Mutating a nanobody against a cyprinine lymphocyte antigen 6D-like protein

How can a few nanobody loops grip a surface that mixes oily and charged side chains? The site on this lymphocyte antigen 6D-like protein from Cyprininae spans strands and loops where leucine, valine and methionine lie alongside aspartates and a lysine. Covering the nonpolar groups releases water, but any polar group buried along the way needs a new partner.

Target sequence: MDLQISLFLLFVLFTAGHSFSCYECVSMTGSCSDQKVKTCPSGFSKCTSLTTVTQVGGINQKIKDCTPDCVNGSMNLGIVGTTSVCCNTDLCNVKDAPGIV

Starting nanobody sequence: QVQLQESGGGLVQAGESLRLSCAASGGISSTNNMGWFRQAPGKEREFVASIRWKSGKAYAMDFVKGRFTISRDNSKNTLYLQMNSLKPEDTAVYYCAASLTLVPMRPEYAYNYWGQGTQVTVSS

A model of the two together, with the target as the first chain:
């Protein structure tokens, strides 16, 4: 087999695999046990996990998605707290962000 | 409390342009991201574009890339959506939204404050 033909086939295979994926979850009950895989749109090259404690006595929000830009951090507004965790490899956002108050 | 009011919607012909505005009041400095969503009849509300309020760095979905531009004017506390080359498929109610999150987010549930919406109708 010609070396140039083999290199071309390898190049085509690598270029065909340019998708980036994250876990997706939108939960108002605090569970992402049903999180799903999402292929990210162009320009959305990071994954995030977000946890928001928005109510005393029970309901957490948890969101996982693709994002174009992501900063680890926490923000507290009275009895409401939100934490974002970022990563940049396929499906890296399997873990929930920690809840804080 | 942040209050948002959209304006600039209307009826236009395909290929024309519109500019939507969203006036913000009541403490916009506590929000980190603002965005535009749209909802066509019988469809779920969908994310269109967002902007980091302080930096002005913007993000848009592919279905509007090159046609829509999100921007903001800090001195007027106003978010804009410039919509060029409009198509009938762009017909929807457009909503302005603001988020307390540190990360630009697509799910509507990540947005804490919402406007009432403005209708955009694009005829063929």
């Amino acid at each position: 087999m010609d070396l140039q033909i083999s290199l071309f086939l390898l190049f085509v295979l690598f270029t065909a695999g340019h998708s980036f994926s994250c876990y997706e979850c939108v939960s108002m009950t605090g569970s992402c046990s049903d999180q799903k895989v999402k292929t990210c749109p162009s320009g959305f090259s990071k994954c995030t996990s977000l946890t928001t404690v928005t109510q005393v006595g029970g309901i957490n929000q948890k969101i996982k998605d693709c994002t174009p830009d992501c900063v680890n951090g926490s923000m507290n507004l009275g009895i409401v707290g939100t934490t974002s965790v970022c990563c940049n490899t396929d499906l890296c956002n399997v873990k929930d962000a920690p809840g804080i108050v | 409390q942040v209050q948002l009011q959209e304006s600039g919607g209307g009826l236009v012909q395909a290929g024309e342009s519109l500019r939507l505005s969203c006036a913000a009041s009541g403490g916009i400095s506590s929000t980190n991201n603002m965005g535009w969503f749209r909802q066509a009849p019988g469809k779920e509300r969908e994310f269109v574009a967002s902007i980091r309020w302080k930096s002005g760095k913007a993000y848009a979905m592919d279905f509007v890339k090159g046609r829509f531009t999100i921007s903001r004017d800090n001195s007027k506390n106003t978010l804009y959506l410039q919509m060029n080359s409009l198509k009938p498929e762009d017909t929807a109610v457009y909503y302005c939204a603001a988020s307390l999150t540190l990360v630009p987010m697509r799910p509507e549930y990540a947005y804490n404050y919402w406007g009432q919406g403005t209708q955009v109708t694009v005829s063929s």

All structures and binding effects here are computational predictions, with no experimental measurement behind them. Residues are numbered sequentially along each chain, without an antibody numbering scheme. The binder starts out making most of its contacts through CDR3, with help from CDR2 and framework Met61. Each mutant is built on the best design so far, initially the starting sequence, and compared with it.

The first mutation is Y109D, in CDR3, where tyrosine rests against target Val26 and Met28 and makes a backbone hydrogen bond with Gln61. The binder with Y109D should, by prediction, bind far less avidly than the starting design. No reliable complex emerges. A small, charged carboxylate is probably a poor substitute for a ring covering nonpolar side chains.

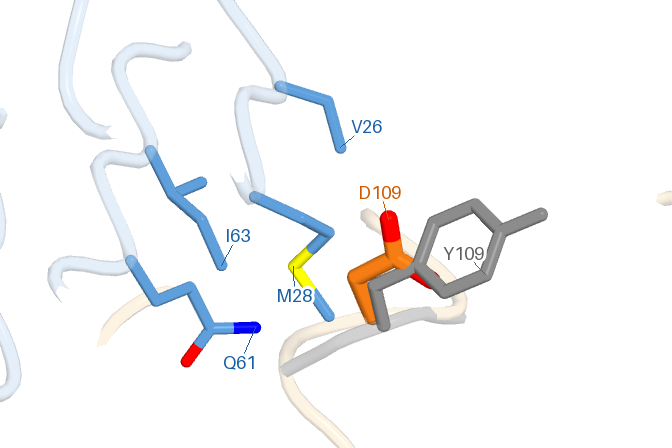
Y109D near target Val26, Met28, Gln61 and Ile63, with the old side chain gray, the new one orange and target residues blue. The close-ups each come from a single predicted structure, whose polar contacts are dashed; the text goes by what most predictions agree on, which may be fewer bonds.

M105W replaces a CDR3 methionine that lies against target Thr48 and Ile63. The computed comparison with the starting design comes out far worse, and the mutant has no dependable placement on the target. Methionine can bend to fit a space that a broad, rigid indole may not.

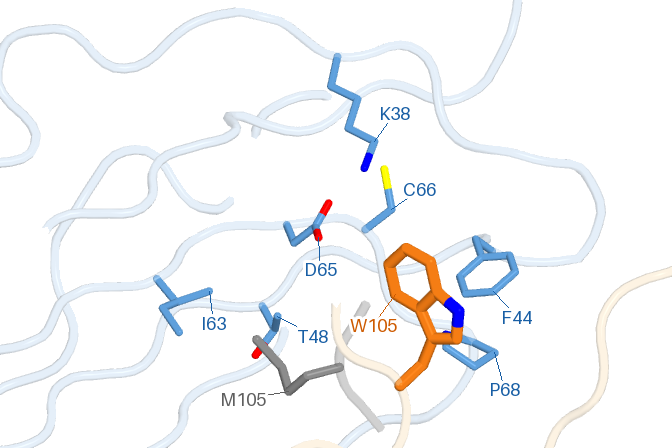
M105W among target Lys38, Phe44, Thr48, Ile63, Asp65 and Pro68.

P104V changes a CDR3 proline that contacts target Pro68 and Asp69 and has a backbone hydrogen bond with Thr67. With P104V in place, the modelled binder appears to outbind the starting design. Valine keeps those contacts and adds a main-chain hydrogen bond with target Asp69, while binder Leu102 gains both a main-chain bond and packing with target Val71. Proline lacks an amide hydrogen, so replacing it plausibly lets the two backbones pair more fully. P104V is carried forward.

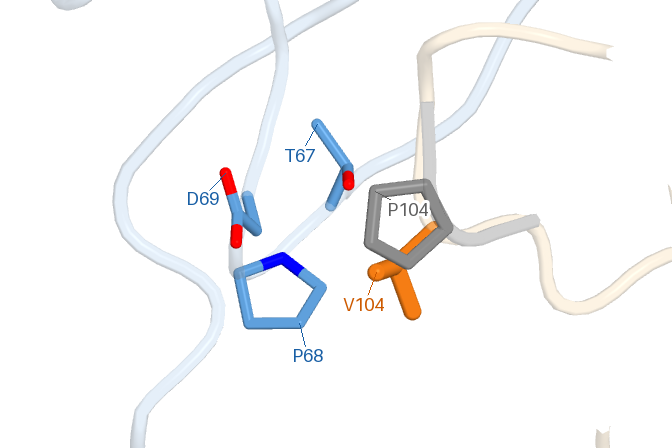
P104V beside target Thr67, Pro68 and Asp69.

V104G/R106Y removes that valine's side chain from target Pro68 and Asp69, and replaces a CDR3 arginine that leans on target Pro41 and Phe44 and forms a salt bridge with Asp65. This sequence is predicted to bind much more loosely than the best design so far. Its position on the target is uncertain. A floppier loop, the missing positive charge or both could be responsible.

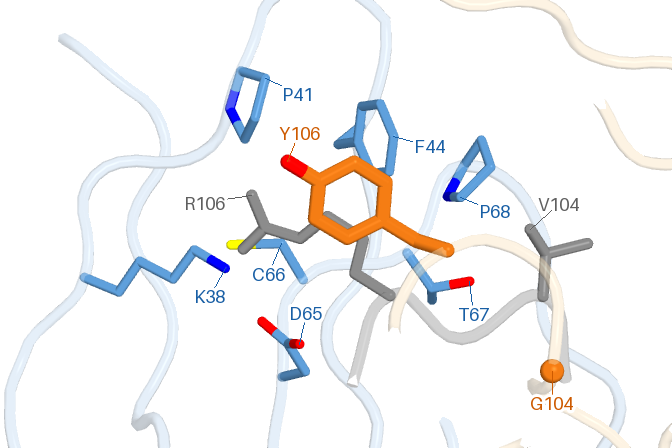
V104G/R106Y with target Lys38, Pro41, Phe44, Asp65, Thr67 and Pro68.

N32I/R106N alters the same arginine together with a CDR1 asparagine that only grazes target Met75. Set against the best design so far, the variant is predicted to be a far weaker binder, and no trustworthy complex forms. Neutral, short asparagine cannot reproduce the salt bridge to target Asp65, though N32I may share the blame.

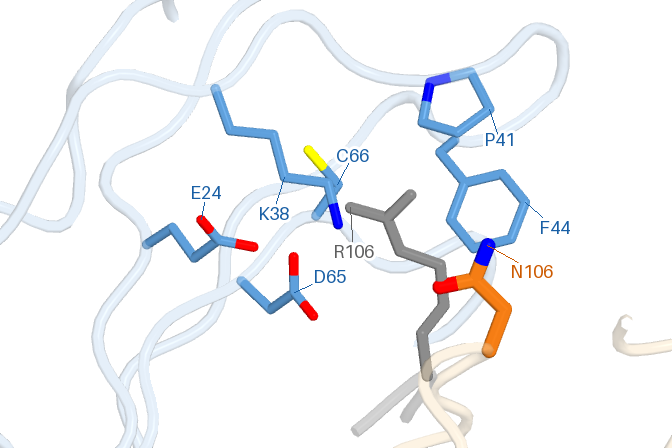
R106N near target Lys38, Pro41, Phe44 and Asp65.

K57Y swaps a CDR2 lysine that just brushes target Asp69. The binder with K57Y is expected to bind far less avidly than the best design so far. It finds no convincing binding arrangement, which so light a contact does not explain. Positive charge near the aspartate may matter, or tyrosine may disturb the loop.

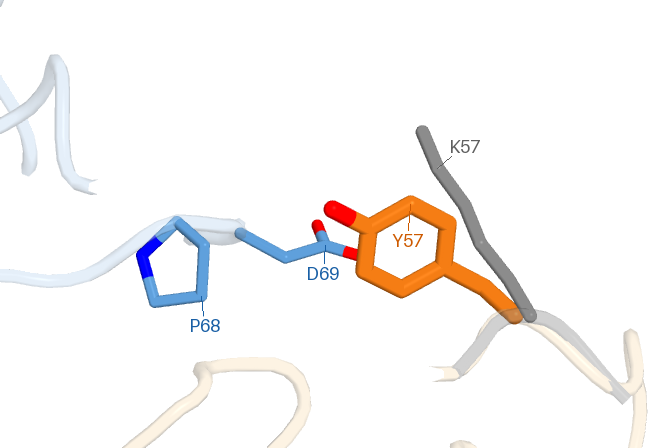
K57Y, laid onto the earlier design's pose, near target Pro68 and Asp69.

Y59L/T101S changes CDR2 Tyr59, which covers target Pro68 and Asp69 and hydrogen-bonds to the latter, and CDR3 Thr101, which touches target Leu50. The prediction is far worse than for the best design so far, with no credible complex to inspect. The pair gives up an aromatic ring, a hydroxyl and a methyl group, and their costs cannot be separated.

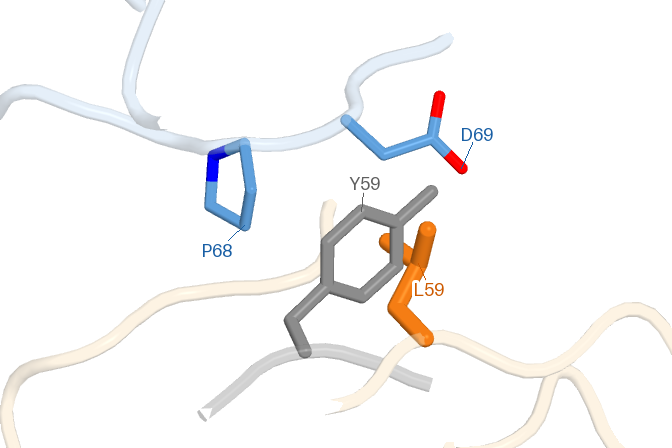
Y59L beside target Pro68 and Asp69.

L102W enlarges a CDR3 leucine that sits against target Val71, Gly73 and Met75 and pairs its backbone with Val71. With L102W in place, the modelled binder appears to underperform the best design so far. Tryptophan touches target Gly73, Ser74 and Met75 but loses both interactions with Val71. Its bulk seems to pull this part of the loop out of backbone pairing.

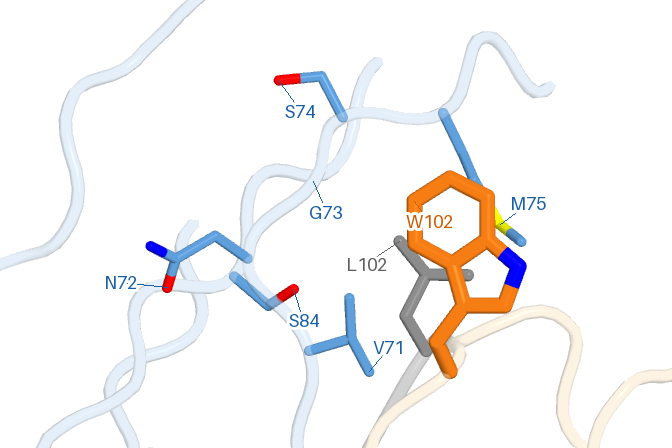
L102W along target Val71, Asn72, Gly73, Ser74 and Met75.

T31I/P107S combines a CDR1 threonine that has no persistent target contact with a CDR3 proline nestled against target Val26, Ile63 and Asp65. The sequence containing both mutations is predicted to bind more tightly than the best design so far. Binder Ile31 still makes no lasting contact, and Ser107 only skims the proline's former partners, so contacts do not explain the gain. Releasing the proline's backbone constraint is one possibility. Both mutations are carried forward.

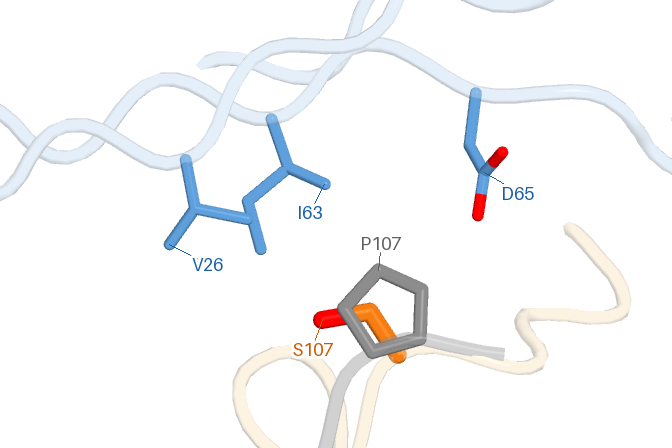
P107S facing target Val26, Ile63 and Asp65.

S107N lengthens that serine, which lightly touches target Val26, Ile63 and Asp65. Set against the best design so far, the variant is computed to be a roughly equivalent binder. Asparagine settles against target Ile63 with no evident benefit, suggesting that closer contact here is worth little. Serine stays.

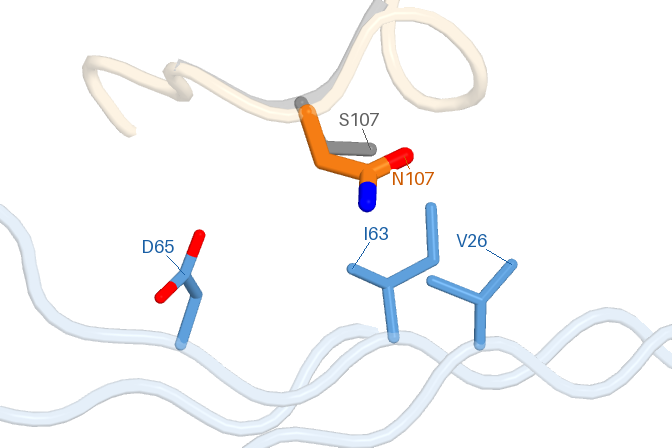
S107N facing target Val26, Ile63 and Asp65.

S99D/L100F changes neighbouring CDR3 residues: Ser99 has no regular target partner, and Leu100 contacts target Leu77. The binder with S99D/L100F should, by prediction, bind more avidly than the best design so far. Phenylalanine spreads across target Met75, Leu77, Val80 and Thr82, while the new aspartate has no sustained contact. Fuller coverage of this largely nonpolar patch is the likely reason, although an indirect contribution from S99D remains possible. Both are kept.

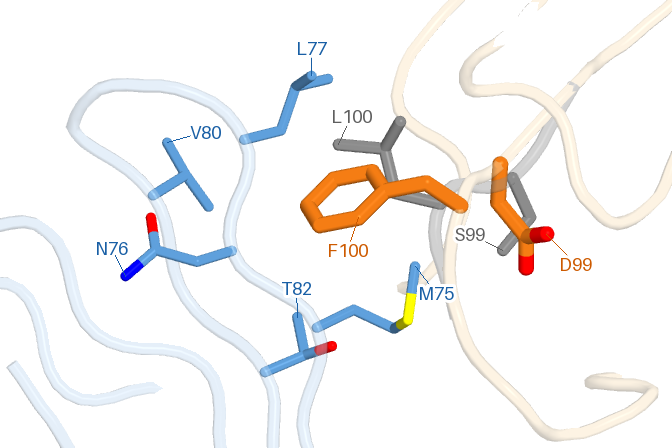
S99D/L100F near target Met75, Asn76, Leu77, Val80 and Thr82.

S30I/V104R replaces a CDR1 serine touching target Leu77 and the CDR3 valine that runs along target Thr67, Pro68 and Asp69. The computed result is worse than the best design so far. Binder Ile30 still touches Leu77, and Arg104 keeps the backbone bonds while adding a salt bridge to Asp69. However, binder Tyr59 leaves Asp69 for target Ser42 and Phe44, and binder Phe100 loses target Met75. The new charge pair may come at the expense of established contacts, though S30I could also contribute.

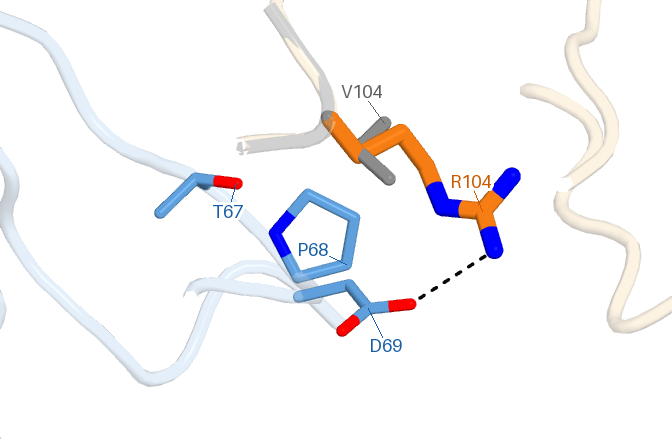
V104R beside target Thr67, Pro68 and Asp69.

R106G/Y113N alters two CDR3 residues. Arg106 contacts target Pro41 and Phe44 and pairs with Asp65, close to the like charge of Lys38, while Tyr113 grazes target Leu77. With both mutations in place, the modelled binder appears to underperform the best design so far. Glycine keeps only a faint contact with Asp65, and Asn113 has no stable partner. Binder Ser30 also loses target Leu77, and Phe100 loses target Met75. Every arginine replacement so far accompanies a predicted loss, which suggests its charge and reach matter, but each comes with a second mutation.

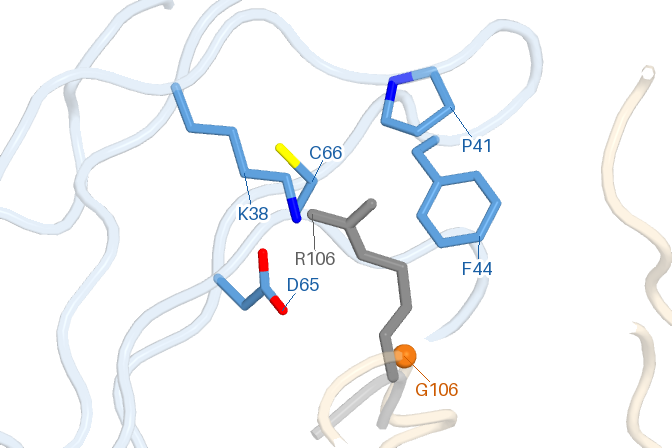
R106G near target Lys38, Pro41, Phe44 and Asp65.

Y59W exchanges the CDR2 tyrosine that lies on target Pro68 and Asp69 and hydrogen-bonds to Asp69. The sequence containing Y59W is predicted to bind about as tightly as the best design so far. Tryptophan covers both residues without the hydrogen bond, so that bond seems dispensable when a large ring takes over. Tyrosine is retained.

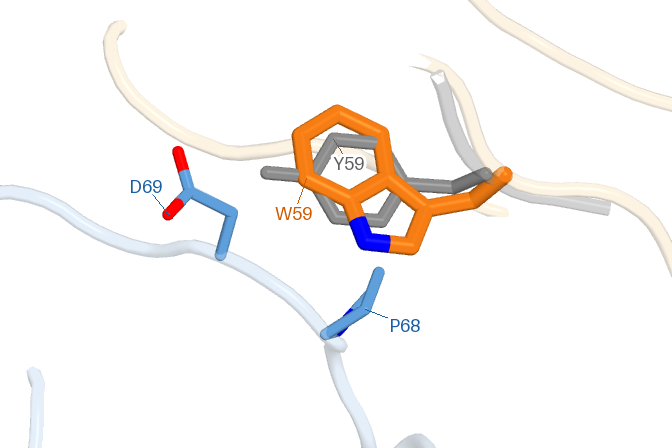
Y59W beside target Pro68 and Asp69.

V104G/S107T changes the CDR3 valine against target Pro68 and Asp69 and the serine skimming target Val26, Ile63 and Asp65. Set against the best design so far, the variant is predicted to be a much weaker binder. Binder Thr107 contacts Ile63, and Gly104 keeps its backbone bonds but loses the side-chain packing. Binder Tyr59 also lets go of Asp69, and Phe100 of target Met75. Since asparagine at 107 is tolerated, suspicion falls on the flexible glycine, without proof from a single mutant.

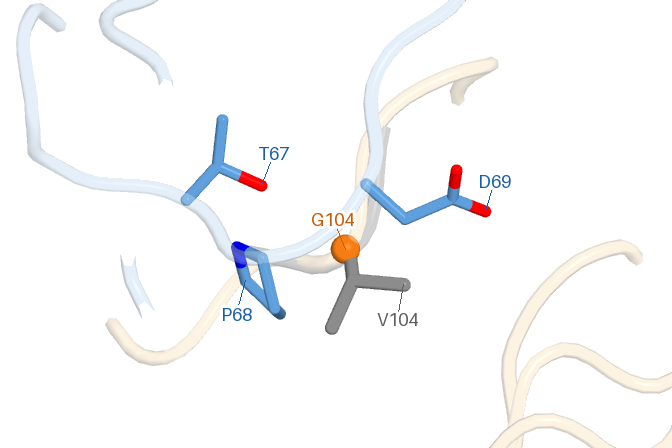
V104G beside target Thr67, Pro68 and Asp69.

R52M/S107E pairs a change to that same serine with one to CDR2 Arg52, which holds target Asp69 through packing, a salt bridge and a hydrogen bond to its backbone. The binder with R52M/S107E is expected to bind far less avidly than the best design so far. Methionine hardly reaches Asp69, and glutamate brings negative charge close to target Asp65. Binder Tyr59 loses its hydrogen bond too, and Phe100 and Met105 each shed some packing. An attraction removed and a repulsion added probably both hurt.

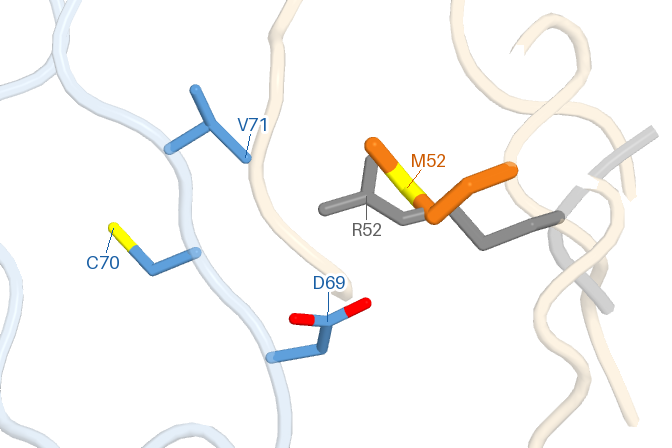
R52M near target Asp69, Cys70 and Val71.

F100Y adds a hydroxyl to the CDR3 ring covering target Met75, Leu77, Val80 and Thr82. The computed comparison with the best design so far is about even. Tyrosine keeps all but Met75, and binder Met105 loses target Leu50 while Arg106 presses closer to target Asp65. The ring appears to do the useful work, with no net return from the hydroxyl. Phenylalanine stays.

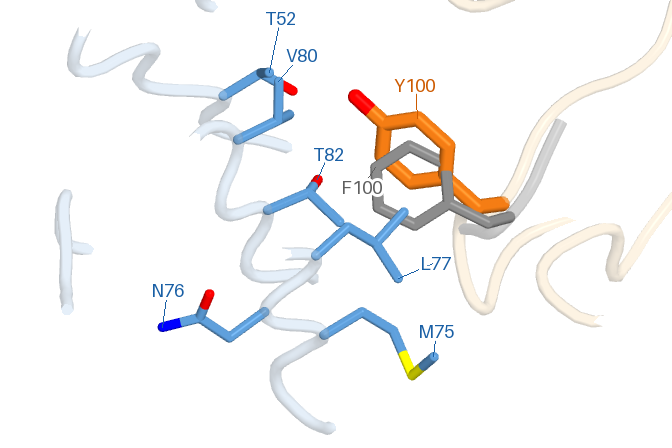
F100Y among target Thr52, Met75, Leu77, Val80 and Thr82.

R52H/Y59F changes the CDR2 arginine and tyrosine that both bond to target Asp69. With R52H/Y59F in place, the modelled binder appears to underperform the best design so far. Histidine makes no consistent contact, phenylalanine lies on target Phe44 and Pro68, and binder Lys57 takes up a salt bridge with Asp69. The lysine apparently cannot make up the loss. Given the tolerance of Y59W, the missing arginine is the likelier cause.

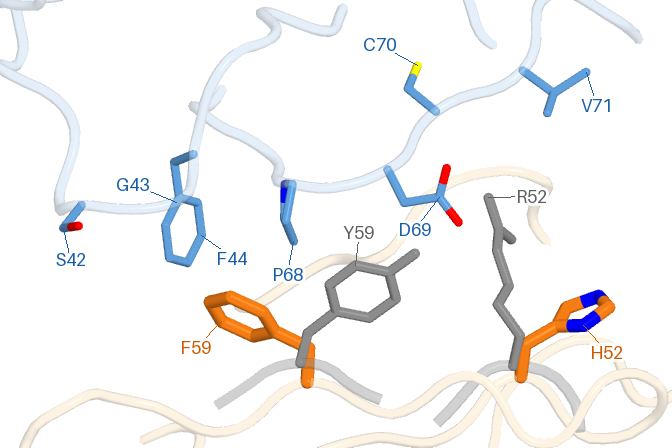
R52H/Y59F with target Phe44, Pro68, Asp69 and Val71.

Y59R/V104T replaces the CDR2 tyrosine and CDR3 valine that both rest on target Pro68 and Asp69. This sequence is predicted to bind more loosely than the best design so far. Arginine lies against target Phe44 and Pro68 without pairing with Asp69, which binder Lys57 engages instead. Threonine keeps the backbone bonds and the Pro68 contact but no longer packs against Asp69. Thinner nonpolar coverage of this loop may explain the loss, with either mutation contributing.

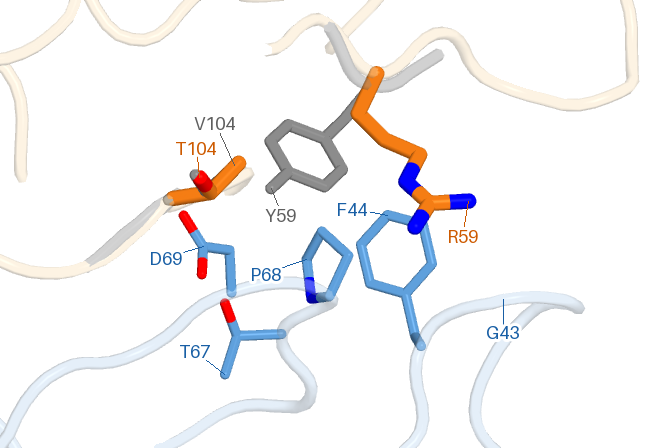
Y59R/V104T with target Phe44, Thr67, Pro68 and Asp69.

The best design overall carries T31I/S99D/L100F/P104V/P107S. It is predicted to bind far better than the starting nanobody, and its interface is modelled with confidence.

Final sequence: QVQLQESGGGLVQAGESLRLSCAASGGISSINNMGWFRQAPGKEREFVASIRWKSGKAYAMDFVKGRFTISRDNSKNTLYLQMNSLKPEDTAVYYCAADFTLVVMRSEYAYNYWGQGTQVTVSS

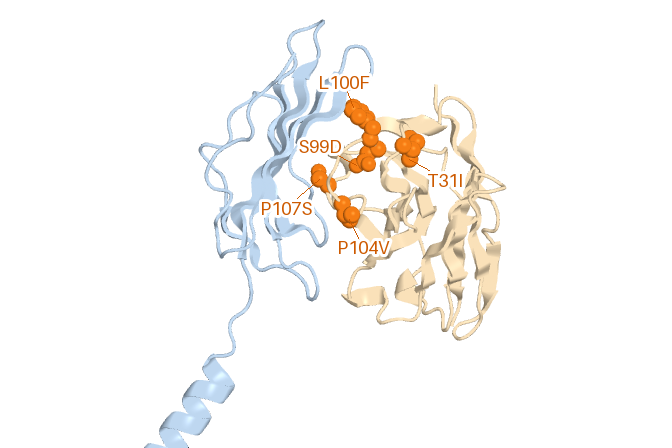
The whole final complex, with the target pale blue, the binder pale orange and side chains that differ from the start as orange spheres.

For this target, the predictions favor a CDR3 that pairs its backbone with target Thr67, Asp69 and Val71 and lays well-sized nonpolar groups around those bonds. Valine is the best residue tried at binder position 104, and leucine suits 102. Binder position 100 does well with phenylalanine or tyrosine over target Leu77, Val80 and Thr82. Flexible binder Met105 fits against target Thr48, Leu50 and Ile63, and Tyr109 covers target Val26 and Met28. Binder Thr101, Val103 and Met61 also contact the target, but none is tested alone.

The predictions also favor keeping binder Arg52 on target Asp69 and Arg106 on target Asp65, although that evidence comes from double mutants. Binder Lys57 is best kept nearby, with tyrosine or tryptophan at 59 and a small neutral residue such as serine or asparagine at 107. They disfavor tryptophan at 102 or 105, aspartate at 109, tyrosine at 57 and, less directly, glycine at 104 or an acid facing target Asp65. An added contact or salt bridge is no guarantee of better predicted binding, especially if existing contacts give way.